Sequence edits in a minibinder against an SHS2 domain-containing protein

The site on the SHS2 domain-containing protein of Actinomadura viridis poses a mixed chemical problem. A strand edge offers backbone hydrogen bonds, but around it lie acidic and basic side chains, an exposed tryptophan and an alanine-rich helix. All structures and binding effects described here were computed, and none is an experimental result.

Target sequence: MPHTADLRIEAWAPTLEGCVVETVRAMVAAFADLSGAAPAGTRVIDSAAGDAEGHVLNVLEEVIYLMDTAGELPRDVVVRRTPGGLRAECAMAGVADAVLIGAVPKAVSYHELSMTGRDDGWHGSVTLDV

Starting 79-residue minibinder: MSLAAILEVLRAARPPAVIIDEDEDEDGRRVIDVQTVDPEDRSRPEVHLREDENGELEVIERVGMTKEEFLALLERLAQ

This is the structural model for those sequences.
Amino acid sequence: MPHTADLRIEAWAPTLEGCVVETVRAMVAAFADLSGAAPAGTRVIDSAAGDAEGHVLNVLEEVIYLMDTAGELPRDVVVRRTPGGLRAECAMAGVADAVLIGAVPKAVSYHELSMTGRDDGWHGSVTLDV
Amino acid sequence: MSLAAILEVLRAARPPAVIIDEDEDEDGRRVIDVQTVDPEDRSRPEVHLREDENGELEVIERVGMTKEEFLALLERLAQ
């Protein structure tokens, strides 16, 4: 098969919640300009995982799922902790109204997936299959 | 310079996020697009790199960047 592109996101924030936000924002920004897109309501993504990598995986895969099945992408995301894990609250926009500017992600790769916290902040690294 | 070295340089700068798109051109050489994404700065600095015959990355295009941010990225990529 021909070689396909690898899309990689690196994100930094003071908190885990912020780092997940930046990762989602970067994934969408890599392939879509939503500035002219009409609002499409809100979505809530609840993630229950045993580690930070599981949380970012869960959120990103659900964003891809919503794009594929409902034709929606988040134009804005807020993430907070919950007793069961993390919750992403997403303001959605319709994909039909977006300008596509890059290769559309198909899935999150487990390869080199990391989300690590240190005293000075969080850093996430995610690879997407496109 | 390698992708790992580019990432190390960018990690020192700690932007909110970077997007790195790797592909191959029709000759099988690596092409790499690097962008920064900052919700408070819509300039979205971007640089296109290609692997030369010696395996070293060279800048082939520059897009949508302030001069200062672009120069800082170039300096770090050249190390």

Target residues are labelled as such; all other residues, and all edits, belong to the binder. In the starting design, the first strand paired with the target edge, with backbone hydrogen bonds from Pro16, Val18, Ile20 and Glu22 to target Trp12, Glu10, Arg8 and Asp6, respectively. The first helix and the following loop covered target Trp12. Each design was built on and compared with the current lead, initially this starting sequence.

Introduced into this binder, p.Arg11Pro/p.Ala17Arg was predicted to be a major setback for binding. Arg11, in the first helix, had rested against target Trp12 and His123, and Ala17, in the first strand, against target Ala11. The variant could not be placed reliably, so its contacts are unknown. Proline may have distorted the helix, or arginine may have crowded the strand.

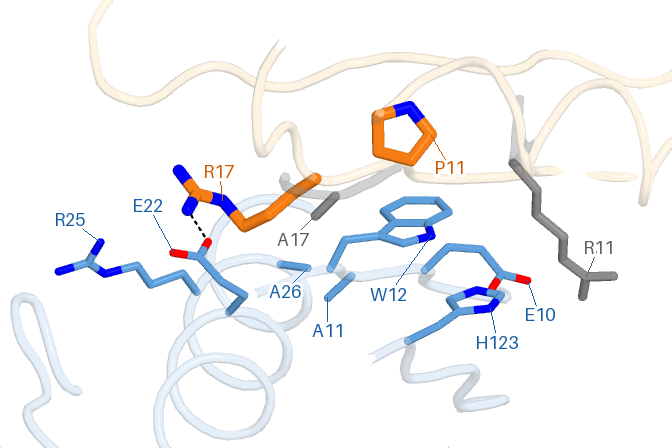
The p.Arg11Pro/p.Ala17Arg edits near target Ala11, Trp12 and His123, with old side chains gray, new ones orange and target residues blue. The close-ups each come from a single predicted structure, whose polar contacts are dashed; the description keeps to bonds found in a majority of the models.

Per the model, binding after p.Arg11Lys/p.Ala17Val moved downward from the current lead. Lys11 kept contact with target Trp12 but not target His123. Val17 met target Ala26 instead of target Ala11, and neighbouring Pro16 and Val18 lost packing against target Glu22 and Glu10. The branched valine may have shifted how the strand sat.

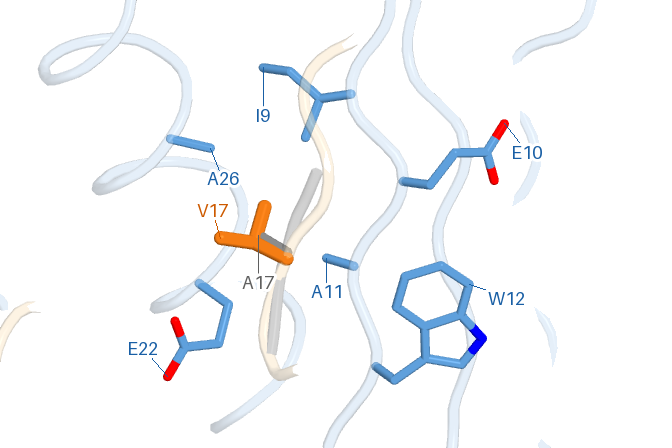
The p.Ala17Val edit beside target Ala11, Glu22 and Ala26.

With p.Leu10Tyr/p.Arg14Phe, recognition of the target was expected to deteriorate. Tyr10 made fuller contact with target Trp12 than leucine had. In the loop, however, Phe14 gave up the arginine's packing against that ring and its salt bridge to target Asp120. Arg11 took over the bridge, apparently without making up for the losses, which included the backbone bond from Glu22 to target Asp6.

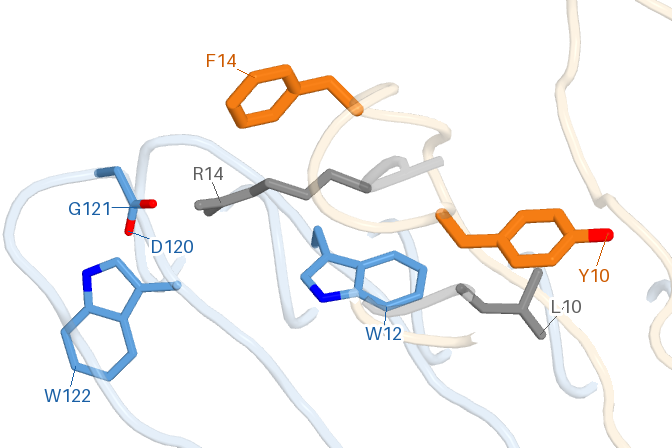
The p.Leu10Tyr/p.Arg14Phe edits near target Trp12 and Asp120.

Benchmarked against the current lead, the p.Ile20Thr/p.Val37Ile variant ranked much lower for predicted binding. Thr20 retained the backbone bond to target Arg8, and Ile37, in the second strand, still touched target Ala29. Leu7 and Arg11 lost contact with target Glu10 and His123, respectively. A smaller, polar residue at position 20 may have supported the first helix less well, although the contacts do not establish this.

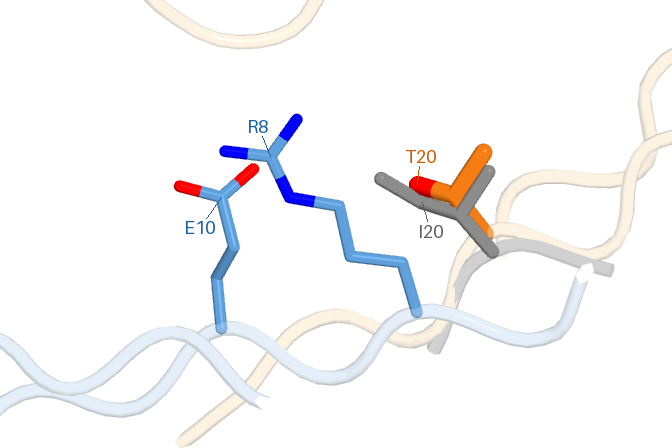
The p.Ile20Thr edit beside target Arg8 and Glu10.

The pair p.Pro16Lys/p.Ile20Asn was a severe setback for modelled binding. Both positions kept their backbone bonds, and Asn20 added contact with target Arg8. Nearby, Arg14 lost its salt bridge to target Asp120, and Pro15 left target Trp12. Removing a rigid proline may have loosened the loop, while asparagine is generally less suited to a strand than isoleucine.

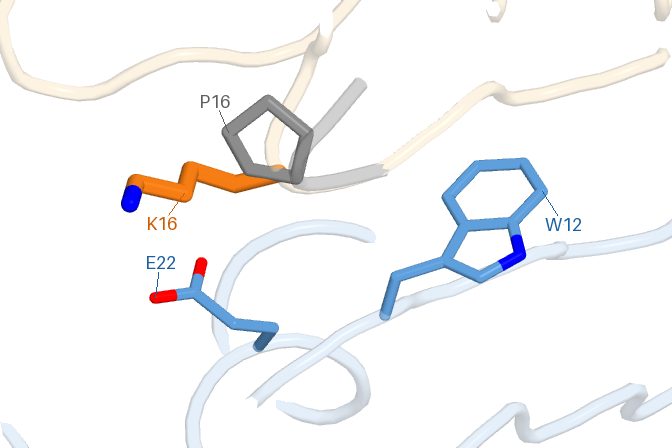
The p.Pro16Lys edit beside target Trp12 and Glu22.

After p.Val18Trp/p.Ile19Phe, computed binding fell steeply relative to the current lead. Val18 had lain against target Glu10 and Trp12, while Ile19, on the other face of the strand, had fitted among target Leu7, Ala26 and Ala30. No dependable bound arrangement emerged. Two aromatic rings were plausibly too bulky for the middle of the paired strand.

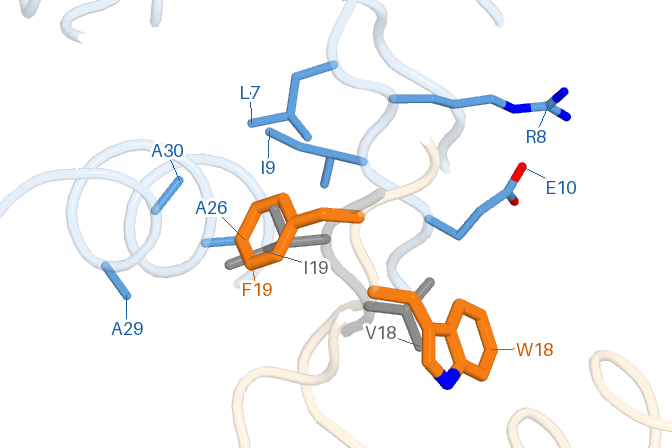
The p.Val18Trp/p.Ile19Phe edits near target Leu7, Glu10, Ala26 and Ala30.

Should p.Leu7His/p.Ile19Tyr be made, the model indicated, recognition would deteriorate sharply. The edits removed the leucine that met target Glu10 from the first helix and again put a ring at position 19. The binder's placement was once more uncertain. A poor fit of aromatics in the small nonpolar patch around target Ala30 would explain both results, although neither design tested it alone.

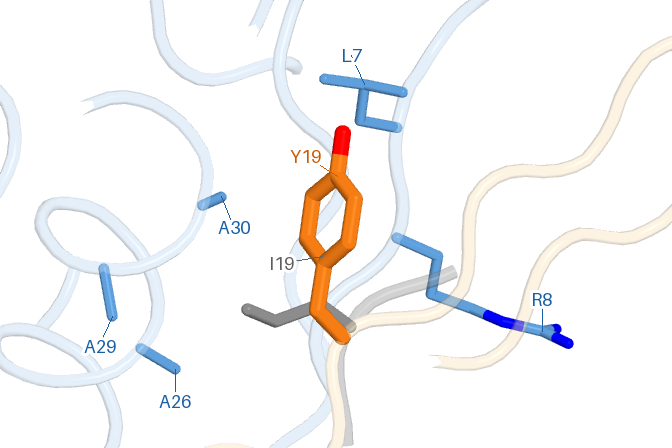
The p.Ile19Tyr edit near target Leu7, Ala26 and Ala30.

The p.Arg11Tyr/p.Ala17Ile variant ranked far below the current lead for predicted binding. Tyr11 preserved contact with target Trp12 and His123 and added a hydrogen bond to target Asp120. Ile17, like valine before it, moved from target Ala11 to target Ala26, which Ile19 no longer reached, and Pro16 again left target Glu22. The repetition suggested that branching at position 17 displaced neighbouring contacts.

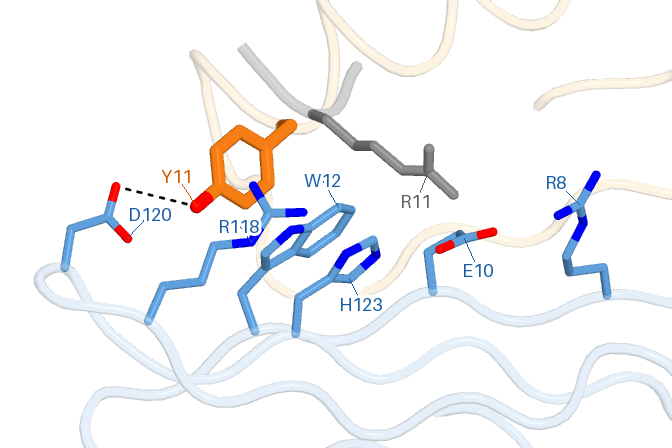
The p.Arg11Tyr edit near target Trp12, Asp120 and His123.

Introducing p.Leu7Ile/p.Arg42Met was a setback for computed binding. Ile7 still met target Glu10, and loop position 42 made no persistent contact with either side chain. Arg11 now lay near target Arg118 rather than target Arg8, Arg14 left target Trp12, and Ile19 left target Ala26. A slight shift of the helix is possible, but the contacts at the edited positions offered no explanation.

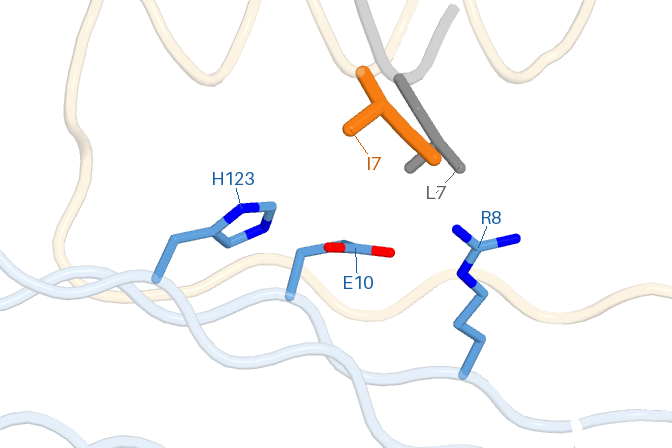
The p.Leu7Ile edit near target Arg8, Glu10 and His123.

Per the model, p.Ala17Phe/p.Val18Ser moved binding downward. Phe17 kept target Ala11 and also reached target Arg25, Ala26 and Ala29. Ser18 held its backbone bond but lost valine's packing against target Glu10 and Trp12, and Leu7 and Arg11 also shed contacts. The extra surface covered by the ring apparently did not offset the thinner cover on the opposite face of the strand.

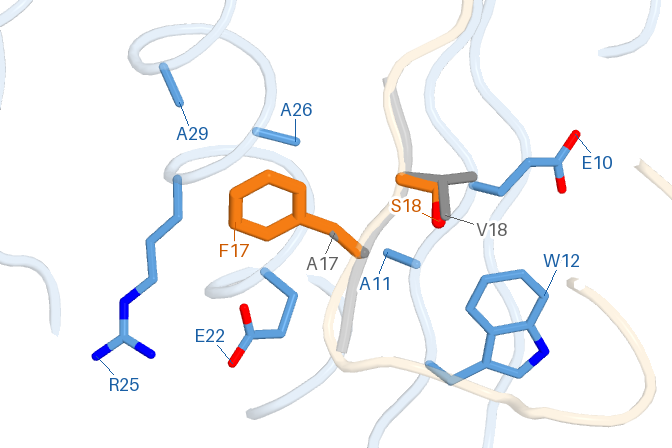
The p.Ala17Phe/p.Val18Ser edits near target Glu10, Trp12, Arg25 and Ala26.

With p.Ile19Arg/p.Val37Ile, recognition was predicted to deteriorate markedly. Arg19 touched target Leu7 but neither target Ala26 nor Ala30, and Ile37 shifted from target Ala29 to Ala26. A long, charged side chain probably suited this nonpolar patch poorly. However, Ile37 had now appeared in two large declines and could have contributed.

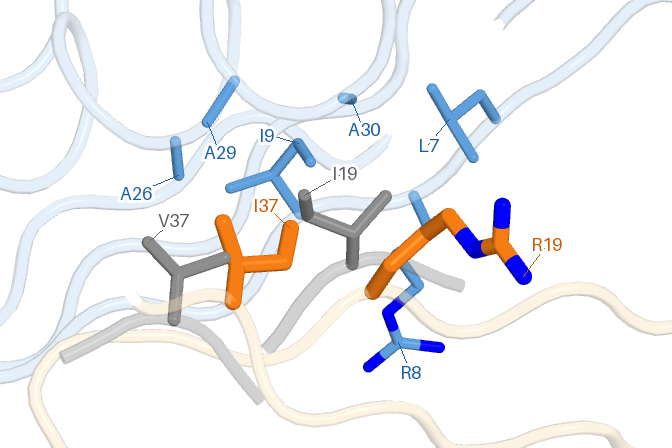
The p.Ile19Arg/p.Val37Ile edits near target Leu7, Ala26, Ala29 and Ala30.

Against the current lead, p.Val18Phe/p.Glu22Ile ranked lower for modelled binding. Phe18 preserved valine's contacts, and Ile22 kept its backbone bond while removing a negative charge beside target Asp6. Despite that relief, Leu7, Arg11 and Glu24 lost contact with target Glu10, His123 and His3, respectively. The same losses had accompanied Ser18, suggesting that valine's size helped seat the first helix.

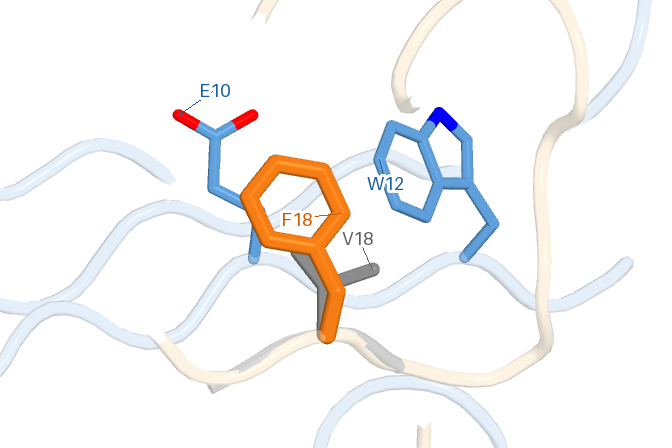
The p.Val18Phe edit beside target Glu10 and Trp12.

Introduced together, p.Arg14Ile/p.Glu24Asp were a predicted setback for binding. Ile14 only grazed target Trp12 and Asp120 and could form no salt bridge, while the shorter Asp24, at the far end of the strand, lost target His3. As with phenylalanine, a nonpolar residue at position 14 seemed unable to replace arginine's combination of reach and charge.

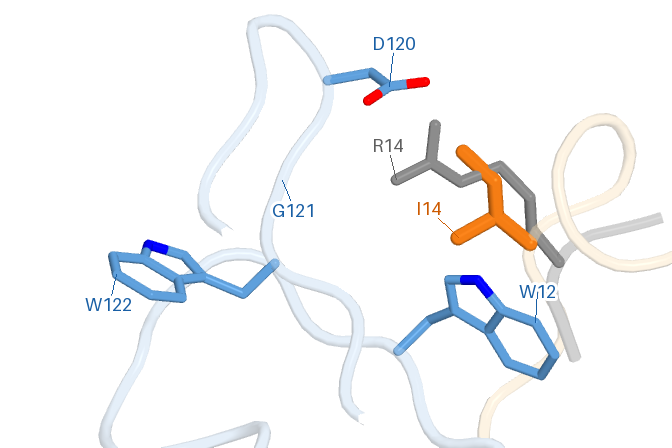
The p.Arg14Ile edit near target Trp12 and Asp120.

Computed binding after p.Arg11Asp/p.Met65Ile moved upward, and this design became the current lead. Arg11 had sat close to the similarly charged target Arg8; Asp11 instead formed a salt bridge with target Arg118 and a hydrogen bond with target Trp12. Loop position 65 stayed clear of the target. The charge reversal is the likelier cause, though it was not isolated. The gain came even as Arg14 neared target Arg118, Ile19 lost target Ala26 and Glu24 lost target His3.

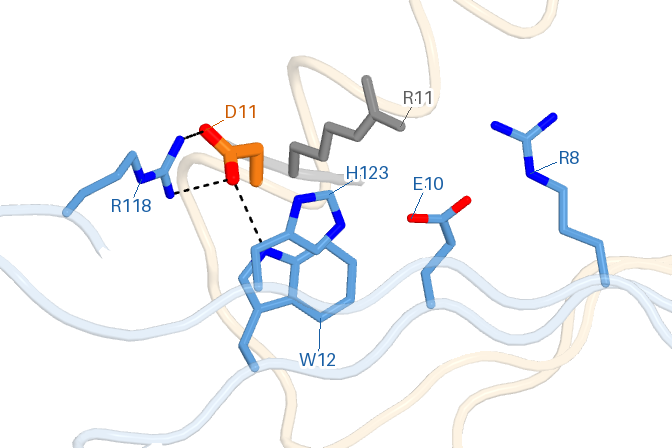
The p.Arg11Asp edit near target Arg8, Trp12 and Arg118.

When p.Thr36Leu/p.Arg42Pro was added, recognition was predicted to improve, and both edits were carried into the current lead. Neither position 36, in the second strand, nor loop position 42 engaged the target consistently before or after. Arg14 gained packing against target Asp120, while Val37 lost target Ala29. These contacts do not explain the gain; better internal packing or a stiffer loop is conceivable.

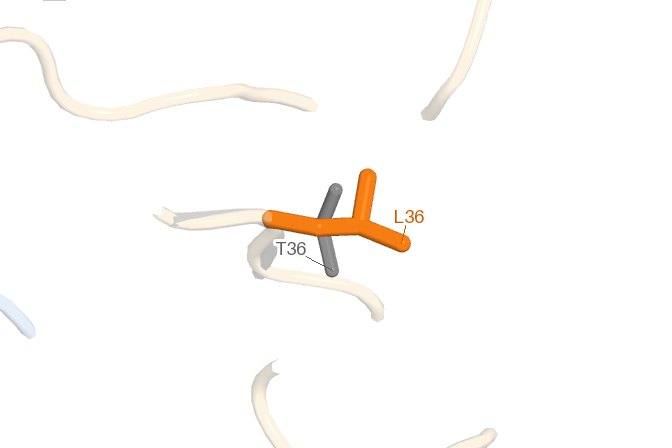
The p.Thr36Leu edit, with no target residue near enough to be drawn.

Benchmarked against this lead, the p.Asp21Ser/p.Val34Leu variant ranked lower for predicted binding. Asp21, in the first strand, had lain against target Leu7, whereas Ser21 merely brushed it and target Asp6. Position 34, in the second strand, remained off the interface. Ile19 regained target Ala26, but Val18 lost packing against target Glu10. Serine may have been too short, or leucine may have disturbed the binder's own packing.

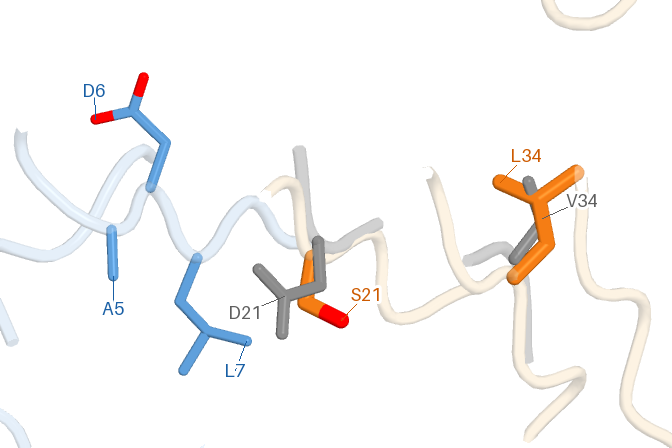
The p.Asp21Ser/p.Val34Leu edits near target Ala5, Asp6 and Leu7.

Introduced into the current lead, p.Ala17Pro/p.Gly28Ser was a setback for modelled binding. Pro17 kept target Ala11 and added target Glu22 and Ala26, but Pro16 lost its backbone bond to target Trp12 and its contact with target Glu22. Position 28, in the second strand, made no lasting contact. A third consecutive proline probably bent the strand's entry away from its pairing geometry.

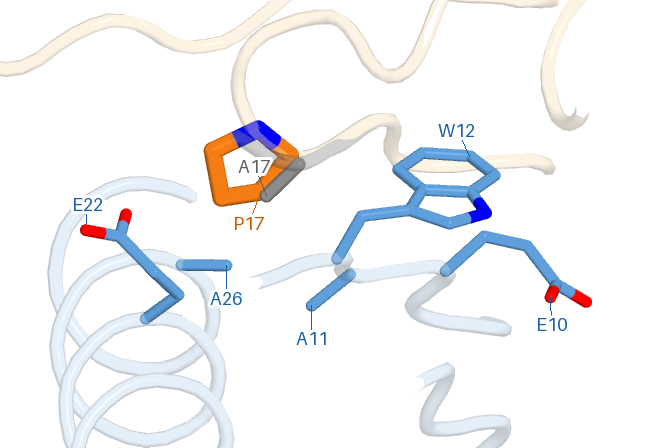
The p.Ala17Pro edit near target Ala11, Trp12, Glu22 and Ala26.

Per the model, binding after p.Arg14Phe/p.Pro16Arg dropped far below that of the current lead. Phe14 lost the salt bridge and the backbone-directed hydrogen bond to target Asp120, and scarcely reached target Trp12. Arg16 gained a salt bridge to target Glu22 but approached the positively charged target Arg25. As with Lys16, Pro15 came away from target Trp12, consistent with Pro16 holding the loop in shape.

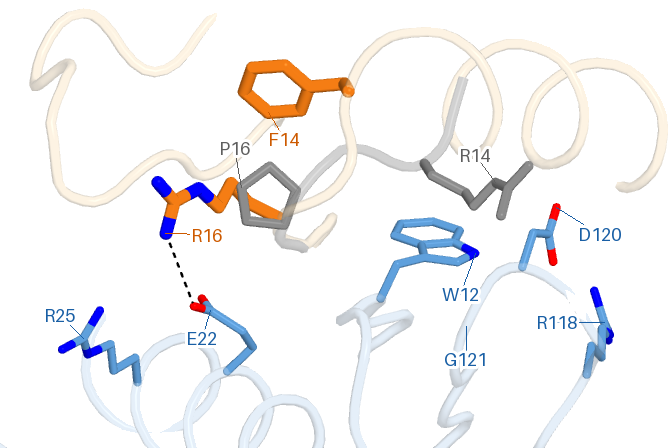
The p.Arg14Phe/p.Pro16Arg edits near target Trp12, Glu22, Arg25 and Asp120.

The best design overall carried p.Arg11Asp/p.Thr36Leu/p.Arg42Pro/p.Met65Ile. Its predicted binding was far better than that of the starting design, and its interface was modelled with confidence.

Final sequence: MSLAAILEVLDAARPPAVIIDEDEDEDGRRVIDVQLVDPEDPSRPEVHLREDENGELEVIERVGITKEEFLALLERLAQ

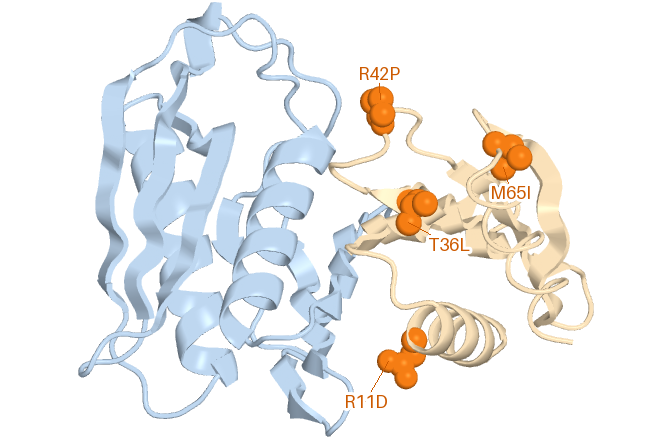
The whole final complex, with the target pale blue, the binder pale orange and side chains that differ from the start shown as orange spheres.

Because edits always came in pairs, preferences at single positions remain inferences. The predictions favor a strand bonded to the target's backbone through positions 16, 18, 20 and 22. Along it, they favor a small alanine at 17 and branched nonpolar residues at 18 to 20, with Val18 against target Glu10 and Trp12, and Ile19 against target Leu7 and Ala30. Around target Trp12, they favor Leu7 and Leu10 on the helix, rigid prolines at 15 and 16, and two complementary charges: an acid at 11 for target Arg118 and an arginine at 14 for target Asp120. Asp21, Asp23, Pro39 and Arg44 completed the rim, contacting target Leu7, His3, Arg25 and Ala29, respectively.

The predictions weigh most heavily against aromatic or charged residues at 19, polar residues at 20 and basic replacements for Pro16. They also disfavor enlarging Ala17, resizing Val18 and making position 14 nonpolar. New contacts at an edited residue often accompanied weaker predicted binding, so the designs favored were those that matched the local charges while leaving the paired strand and its preceding loop intact.